The binder covers a mostly helical patch on a DUF2007 domain-containing protein from Sphingobacteriaceae, where exposed hydrophobic side chains lie among acidic, basic and amide groups.

Target sequence: MSNTWVKIYTSQQFIKSEIVRQVLVDYEIDAVLMNKQDSSYKFGNVEVYVHPDNFDKAVEIIIQNEL

Starting design, a minibinder of 79 residues: NPISREERIEMLKEMLRYLDKDPLLFEYMVKIYEEDDLETAKEIKEELKDEDEEAYNFVKLFIKYYPEIKEIIKRANSQ

The two are predicted to dock like this:
Amino acid sequence: MSNTWVKIYTSQQFIKSEIVRQVLVDYEIDAVLMNKQDSSYKFGNVEVYVHPDNFDKAVEIIIQNEL
Amino acid sequence: NPISREERIEMLKEMLRYLDKDPLLFEYMVKIYEEDDLETAKEIKEELKDEDEEAYNFVKLFIKYYPEIKEIIKRANSQ
């Protein structure tokens, strides 16, 4: 049993990850962004994390909605 | 009053689909929204009519959901 939130989605485009986060939230899955991009050069990824208790449901939502 | 949850989810899915298909137009629309320039968005829509059906429908989505998409972009900029 892990209390560490898990990465469910990643993109080099901030707005993609934010859209995925908002879909999860609309399905009542708490989701947070972690922006690992360099603000100057856009290197890196923007990641979406969910609580491990919600991982399977979040995966199902992503697949069902073809995110 | 905001759109229903179900309509909002469909809007978000369509945004992702268009971002994958035409990322340059998507980025241009984002800049128009950052400047709150709905009139330019309408002009772009009219220029695309009869020239590019998919791009026309994309810009129509942005205009139809102007307040909702503006809020999404606002959140993106607050990171």

Every effect described here rests on how a predictive model rates the interface, so structures and outcomes alike are computed rather than measured.

In the starting design, binder helix 1 runs along target Lys16, Ile19, Gln22, Val23 and Asp26, while helices 2 and 4 meet target Ile15 and the binder's C-terminal end covers target Phe14. Each mutant is made from, and compared with, the best design so far, called the working design.

The K13R mutant is a poorer predicted binder than the starting design. In helix 1, Lys13 packs against target Asn65 and hydrogen-bonds to it. Arginine keeps the packing, bonds to that residue's backbone and adds a salt bridge to target Glu66. These contacts do not explain the decline, and Lys13 stays.

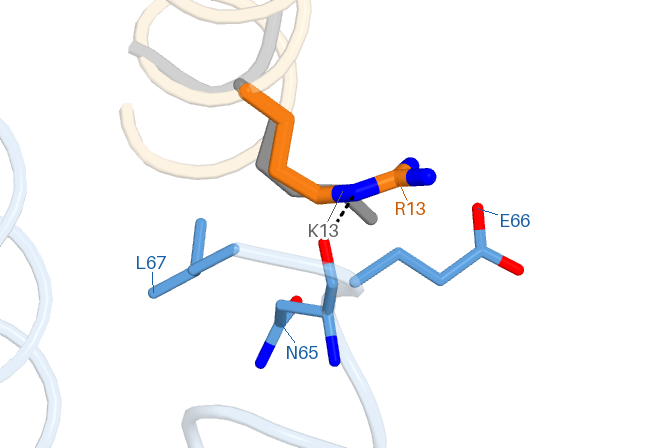
K13R beside target Asn65, Glu66 and Leu67, with the old side chain gray, the new one orange and target residues blue. Dashes in these pictures mark polar contacts in a single prediction; only those that persist from model to model count as bonds in the text.

D20K performs about as well in silico as the starting design. Reversing this helix 1 charge exchanges a salt bridge with target Lys16 for a hydrogen bond to the backbone of target Leu67. One contact may compensate for the other, and the replacement is not adopted.

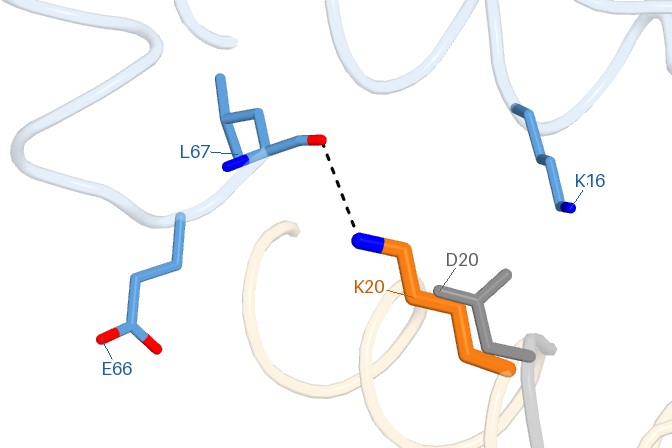
D20K with target Lys16, Glu66 and Leu67.

Together, L16D and Q79V leave predicted binding essentially unchanged. In helix 1, Asp16 still touches target Ile19 and Leu67, and forms a salt bridge with target Lys16 where leucine only packed. Terminal Val79 covers target Phe14 as glutamine did. Binder Lys13 loses its hydrogen bond and binder Ile72 its contact with target Ile15, possibly offsetting the new charge pair. Neither replacement is kept.

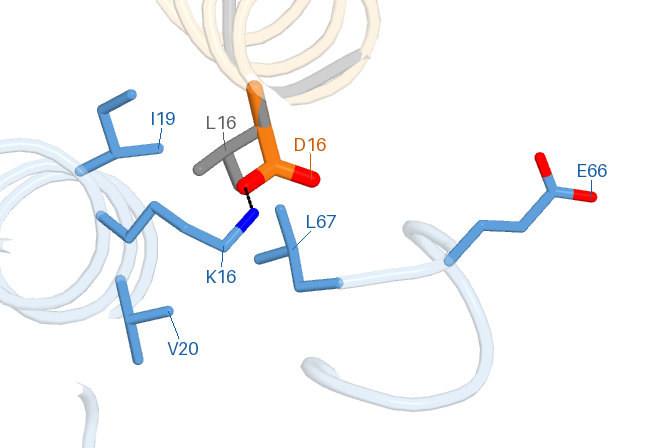
L16D among target Lys16, Ile19, Val20 and Leu67.

The mutant carrying R5K and R8T, both early in helix 1, is a far poorer predicted binder. Position 5 leaves target Asp26 for a salt bridge with target Glu28. Arg8 bonds to target Gln22 and pairs with target Asp26, whereas the short, neutral threonine merely rests against Asp26. Losing these polar links is a plausible cause, although the two replacements are not tested separately.

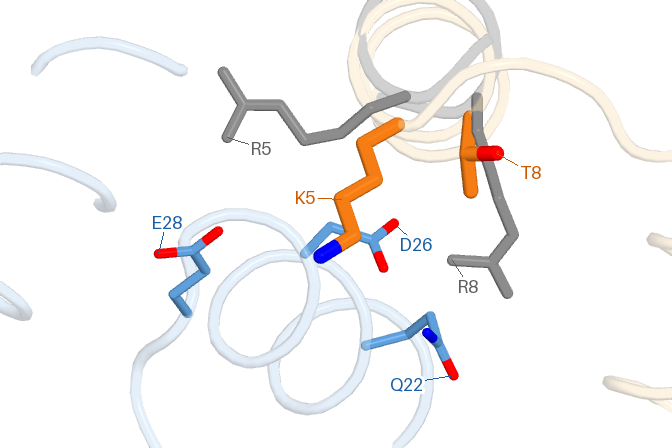
R5K and R8T with target Gln22, Asp26 and Glu28.

L12K outperforms the starting design in silico and becomes the working design. Leu12, in the middle of helix 1, lies against target Ile19, Gln22 and Val23. Lysine preserves that packing while adding a hydrogen bond to Gln22 and a salt bridge to target Asp26, although binder Arg8 gives up its own bond to Gln22. A long aliphatic chain with a charged tip appears well suited to this border between hydrophobic and acidic surface.

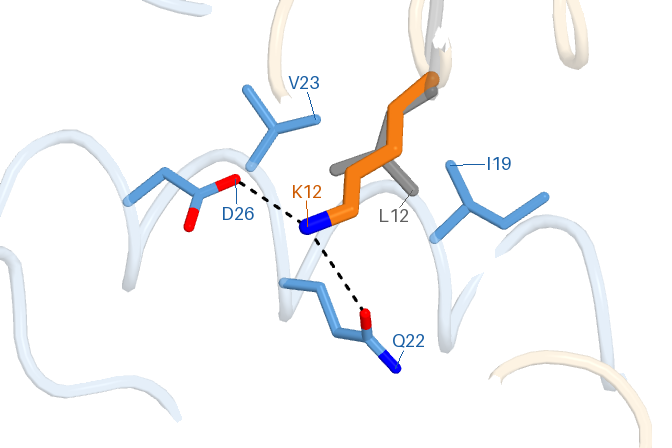
L12K with target Ile19, Gln22, Val23 and Asp26.

Combining K13L with I72K gives a much poorer predicted binder. Leu13 contacts target Asn65 and Leu67 but cannot make the lysine's hydrogen bond. In helix 4, Ile72 only grazes target Ile19 and Gln22, whereas Lys72 lies against Gln22 and brings positive charge near target Arg21. The binder shifts, and its Ala76 and Gln79 come away from target Phe14.

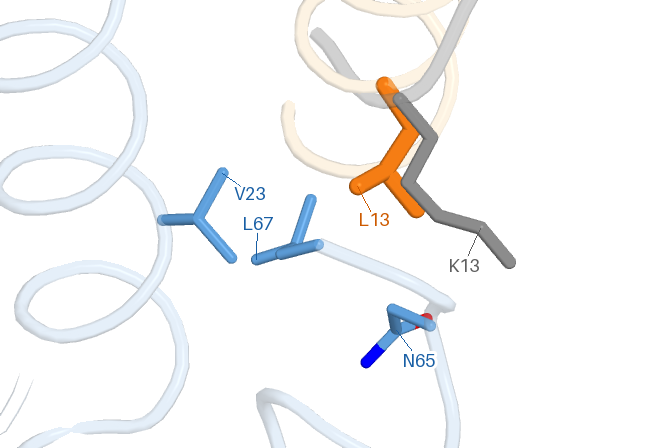
K13L with target Val23, Asn65 and Leu67.

I72K alone also underperforms severely in silico. The lysine settles against target Glu18, close to target Arg21, and the binder again moves, with its Ile73 gaining contact with target Phe14 as its Gln79 loses it. This replacement is thus sufficient for a large decline, perhaps through charge repulsion or the loss of a compact hydrophobic side chain.

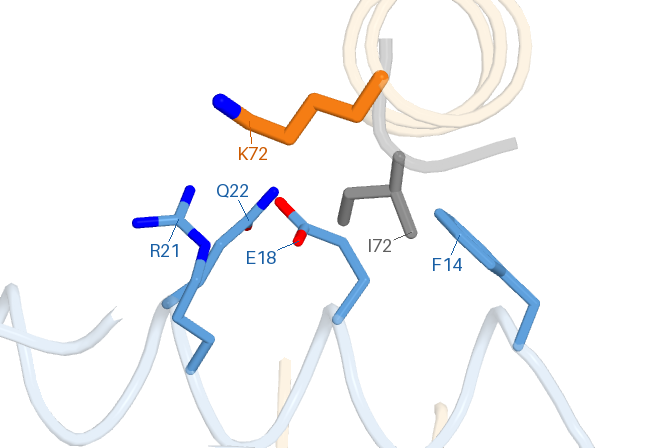
I72K with target Phe14, Glu18, Arg21 and Gln22, the earlier binder superposed on the new pose.

With M15Q and L16I, the design is a far poorer predicted binder. In helix 1 of the working design, Met15 and Leu16 both cover target Ile19, and Leu16 also meets target Lys16. The mutant cannot be placed reliably on the target, so its contacts are unknown. Added polarity at position 15 or altered branching at position 16 could disturb this hydrophobic patch.

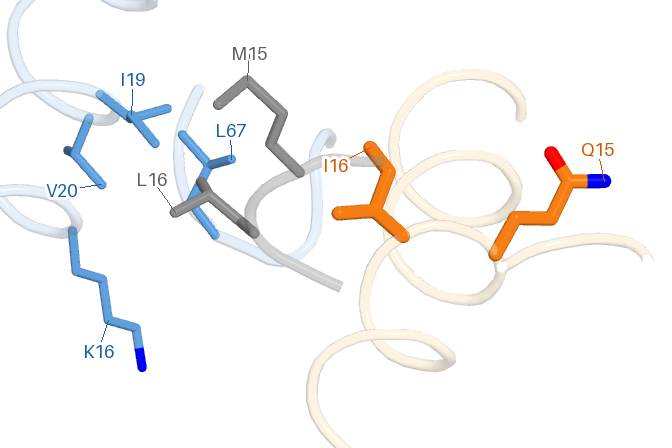
M15Q and L16I overlaid on the earlier pose, with target Lys16, Ile19, Val20 and Leu67.

M29F with A76V yields a better predicted binder, and both are carried forward. In helix 4, valine retains the alanine's contacts with target Phe14 and Ile15 and extends to target Glu18, while binder Leu19 gains contact with target Ile15. Position 29, in helix 2, has no consistent target contact before or after. Fuller packing by valine is a reasonable explanation, but an indirect contribution from Phe29 cannot be excluded.

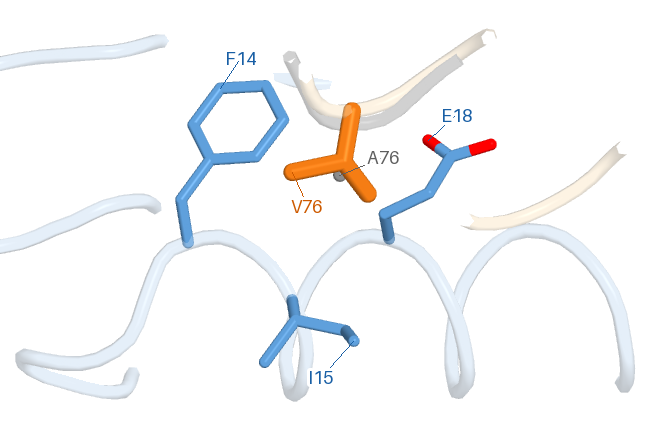
A76V with target Phe14, Ile15 and Glu18.

In this new working design, I72K underperforms by a wide margin in silico. The isoleucine makes only marginal contact with target Ile19 and Gln22, yet the lysine mutant has no dependable modelled placement. Phe29 and Val76 evidently do not make lysine tolerable here.

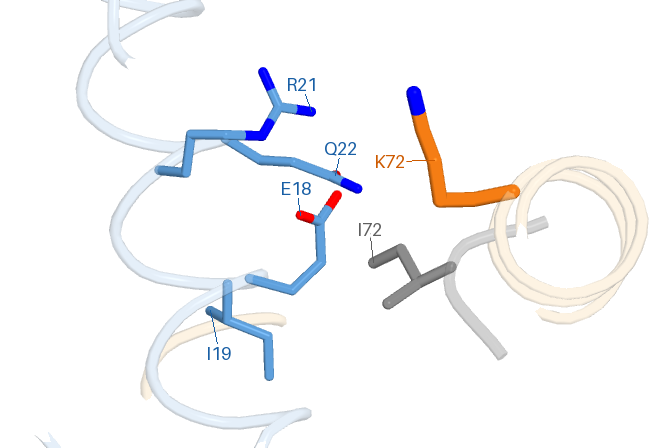
I72K overlaid on the earlier pose, with target Glu18, Ile19, Arg21 and Gln22.

Pairing Y65F with I72K likewise produces a far poorer predicted binder. Binder Tyr65, in helix 4, makes no lasting contact with the target, and removing its hydroxyl leaves the Lys72 mutant's placement uncertain. The lysine alone could account for the result.

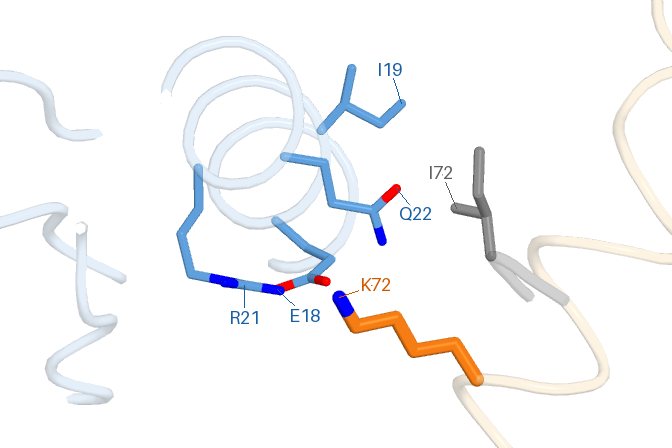
I72K from the double mutant, laid onto the earlier pose near target Glu18, Ile19, Arg21 and Gln22.

L19T strongly underperforms the working design in silico. Binder Leu19, late in helix 1, rests on target Ile15 and Lys16, and with threonine there the model finds no convincing arrangement. A shorter, more polar side chain probably covers this surface less well, and may also favor the helix less.

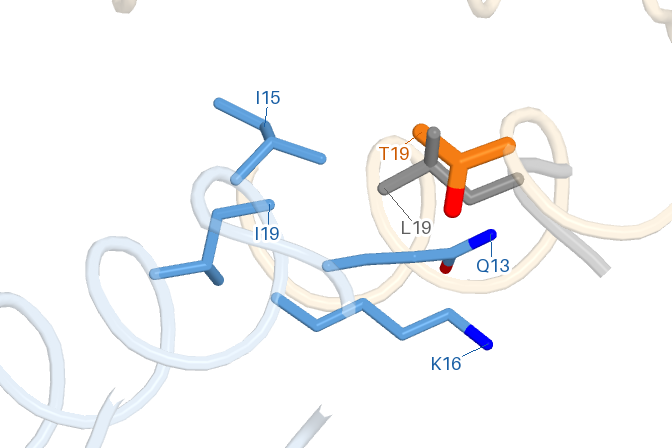
L19T with target Gln13, Ile15, Lys16 and Ile19.

The L16M and R75E mutant is a poorer predicted binder. Met16 keeps the leucine's contacts with target Lys16 and Ile19 and adds target Leu67. In helix 4, Arg75 forms a salt bridge with target Glu18 despite lying near target Arg21, whereas glutamate only brushes target Glu18 and Gln22. The lost bridge may outweigh any relief from repulsion, though methionine could share responsibility.

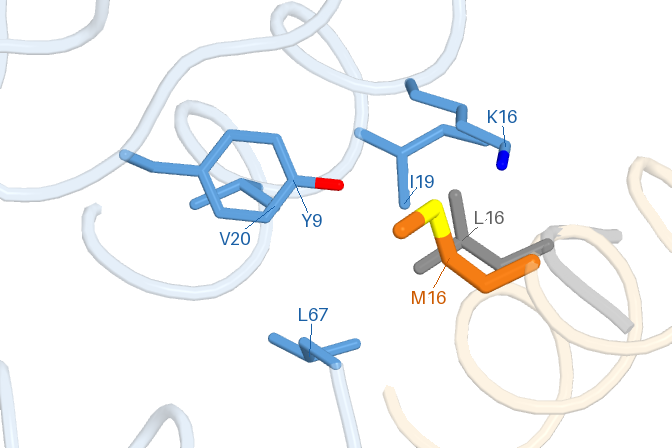
L16M with target Lys16, Ile19, Val20 and Leu67.

L19M together with V76A underperforms in silico. Methionine touches target Ile15 and Lys16 just as leucine does, while the return to alanine removes the contact between position 76 and target Glu18. This fits a packing benefit from valine, but the more flexible methionine may also carry a cost.

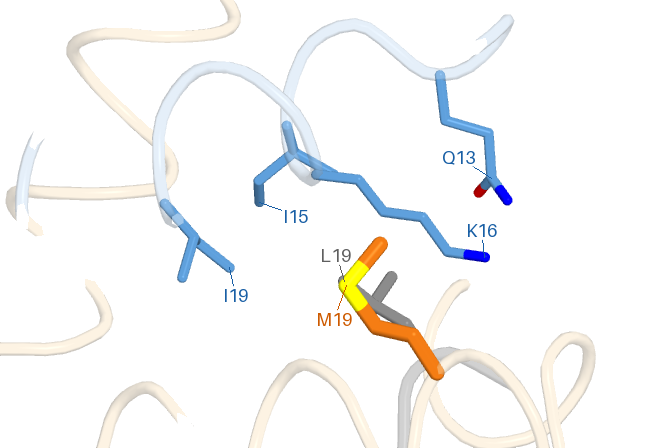
L19M with target Gln13, Ile15, Lys16 and Ile19.

N1S and L19I make a better predicted binder, which becomes the working design. Neither asparagine nor serine at the binder's N-terminus engages the target consistently, and binder Ile19 has the same partners as leucine, target Ile15 and Lys16. Isoleucine may fit them more closely, but the contacts neither explain the gain nor assign it to one replacement.

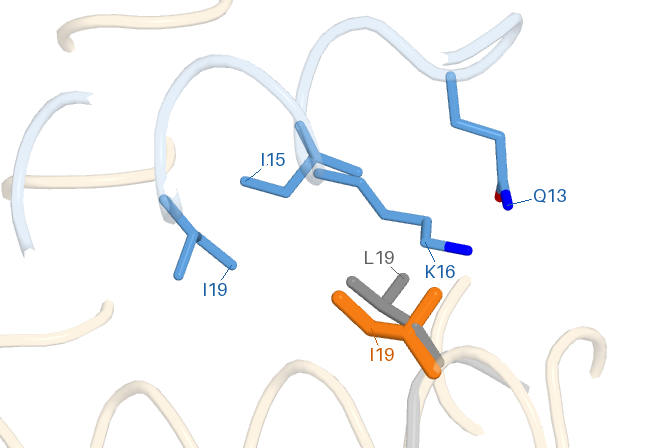
Binder L19I with target Gln13, Ile15, Lys16 and Ile19.

The mutant with K13N and I72Y underperforms heavily in silico. In the working design, Lys13 lies against target Asn65, and Ile72 skims target Ile15, Ile19 and Gln22. No reliable complex emerges for the mutant. Tyrosine may be too bulky for position 72, although shortening the side chain at position 13 could also matter.

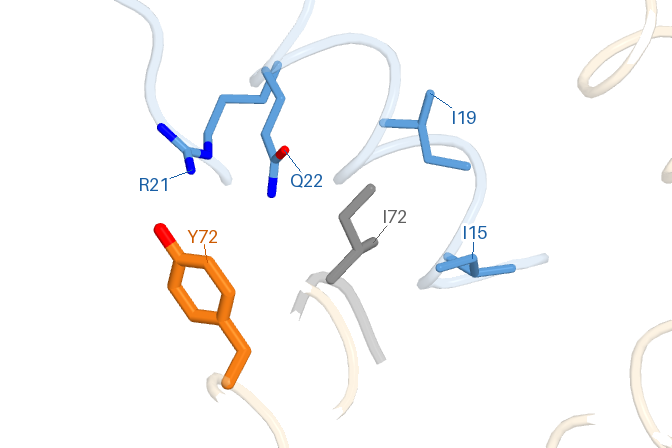
I72Y overlaid on the earlier pose, with target Ile15, Ile19, Arg21 and Gln22.

D20K combined with I72K is a far poorer predicted binder. Position 20 trades its salt bridge with target Lys16 for a hydrogen bond to the backbone of target Glu66, and Lys72 lightly touches target Glu18 and Arg21. The binder shifts, and its Lys12 loses both the packing on target Ile19 and the bond to target Gln22. New contacts from binder Lys13 and Ile73 apparently do not compensate.

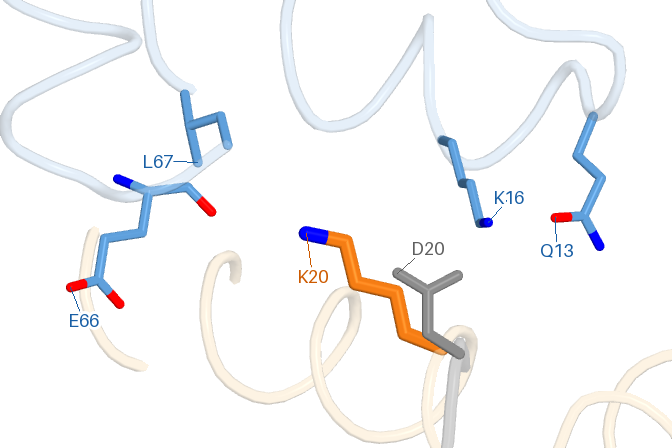
D20K with target Gln13, Lys16, Glu66 and Leu67.

On its own in this background, I72K again underperforms greatly in silico. The isoleucine's light contacts give way to a lysine against target Glu18 and near target Arg21. Binder Tyr66 and Ile69 gain contact with target Ile15, but binder Val76 leaves target Phe14 and binder Lys12 loses its bond to target Gln22. The disturbance therefore reaches both main contact helices.

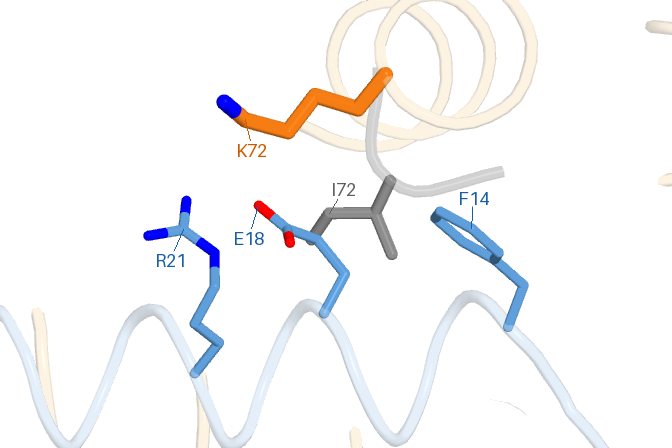
I72K with target Phe14, Glu18 and Arg21, the earlier binder superposed on the new pose.

Introducing K13L and I72K into the same working design gives a much poorer predicted binder. Leu13 keeps the contact with target Asn65 and adds target Leu67, while Lys72 once more lies by target Glu18 and Arg21. Binder Ile69 and Ile73 pick up contacts, but binder Lys12 loses its bond to target Gln22 and binder Ile19 separates from target Ile15. Given its effect alone, Lys72 is the likelier cause.

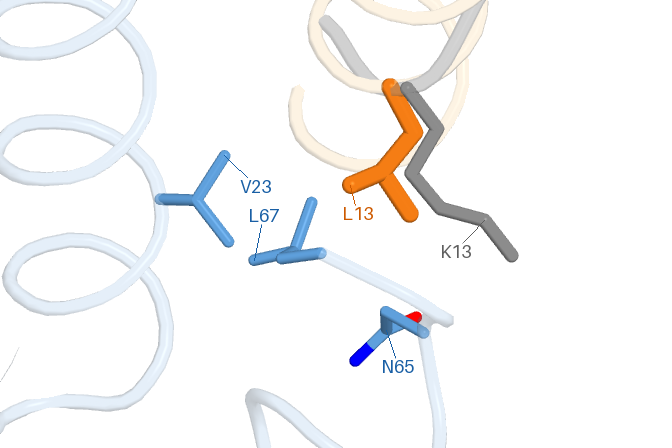
K13L beside target Val23, Asn65 and Leu67.

The best design overall carries N1S, L12K, L19I, M29F and A76V. It is a far better predicted binder than the starting design, and its interface is modelled with confidence.

Final sequence: SPISREERIEMKKEMLRYIDKDPLLFEYFVKIYEEDDLETAKEIKEELKDEDEEAYNFVKLFIKYYPEIKEIIKRVNSQ

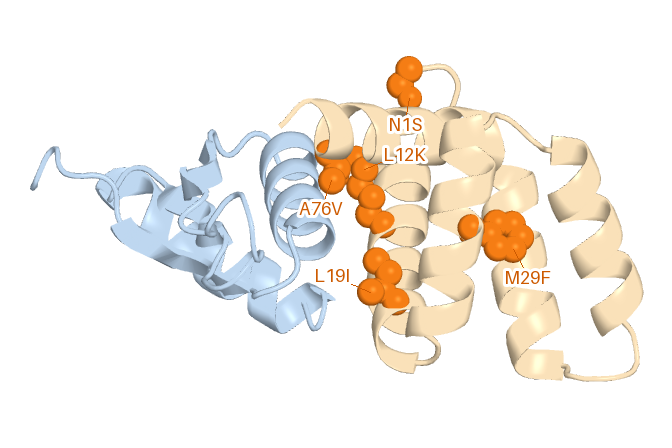
The final complex, with the target pale blue, the binder pale orange and side chains that differ from the start as orange spheres.

For this target, the predictions favor a helix 1 that combines basic and hydrophobic side chains. Binder Arg8 and Lys12 pair with target Asp26, and Lys12 also bonds to target Gln22 while covering target Ile19 and Val23. Binder Met15, Leu16 and Ile19, with Phe26 from helix 2, cover target Ile15, Lys16 and Ile19. Position 19 fares best with a branched hydrophobic residue, whereas position 20 tolerates either charge in the starting design. In helix 4, the favored arrangement has Val76 against target Phe14, Ile15 and Glu18, Arg75 paired with that glutamate, and isoleucine at position 72 despite its sparse contacts.

The predictions disfavor arginine at binder position 13, threonine at position 19 and, most consistently, lysine at position 72 near target Arg21. Evidence from paired replacements also argues, less directly, against giving up the arginines at positions 8 and 75, making position 15 polar or placing tyrosine at position 72.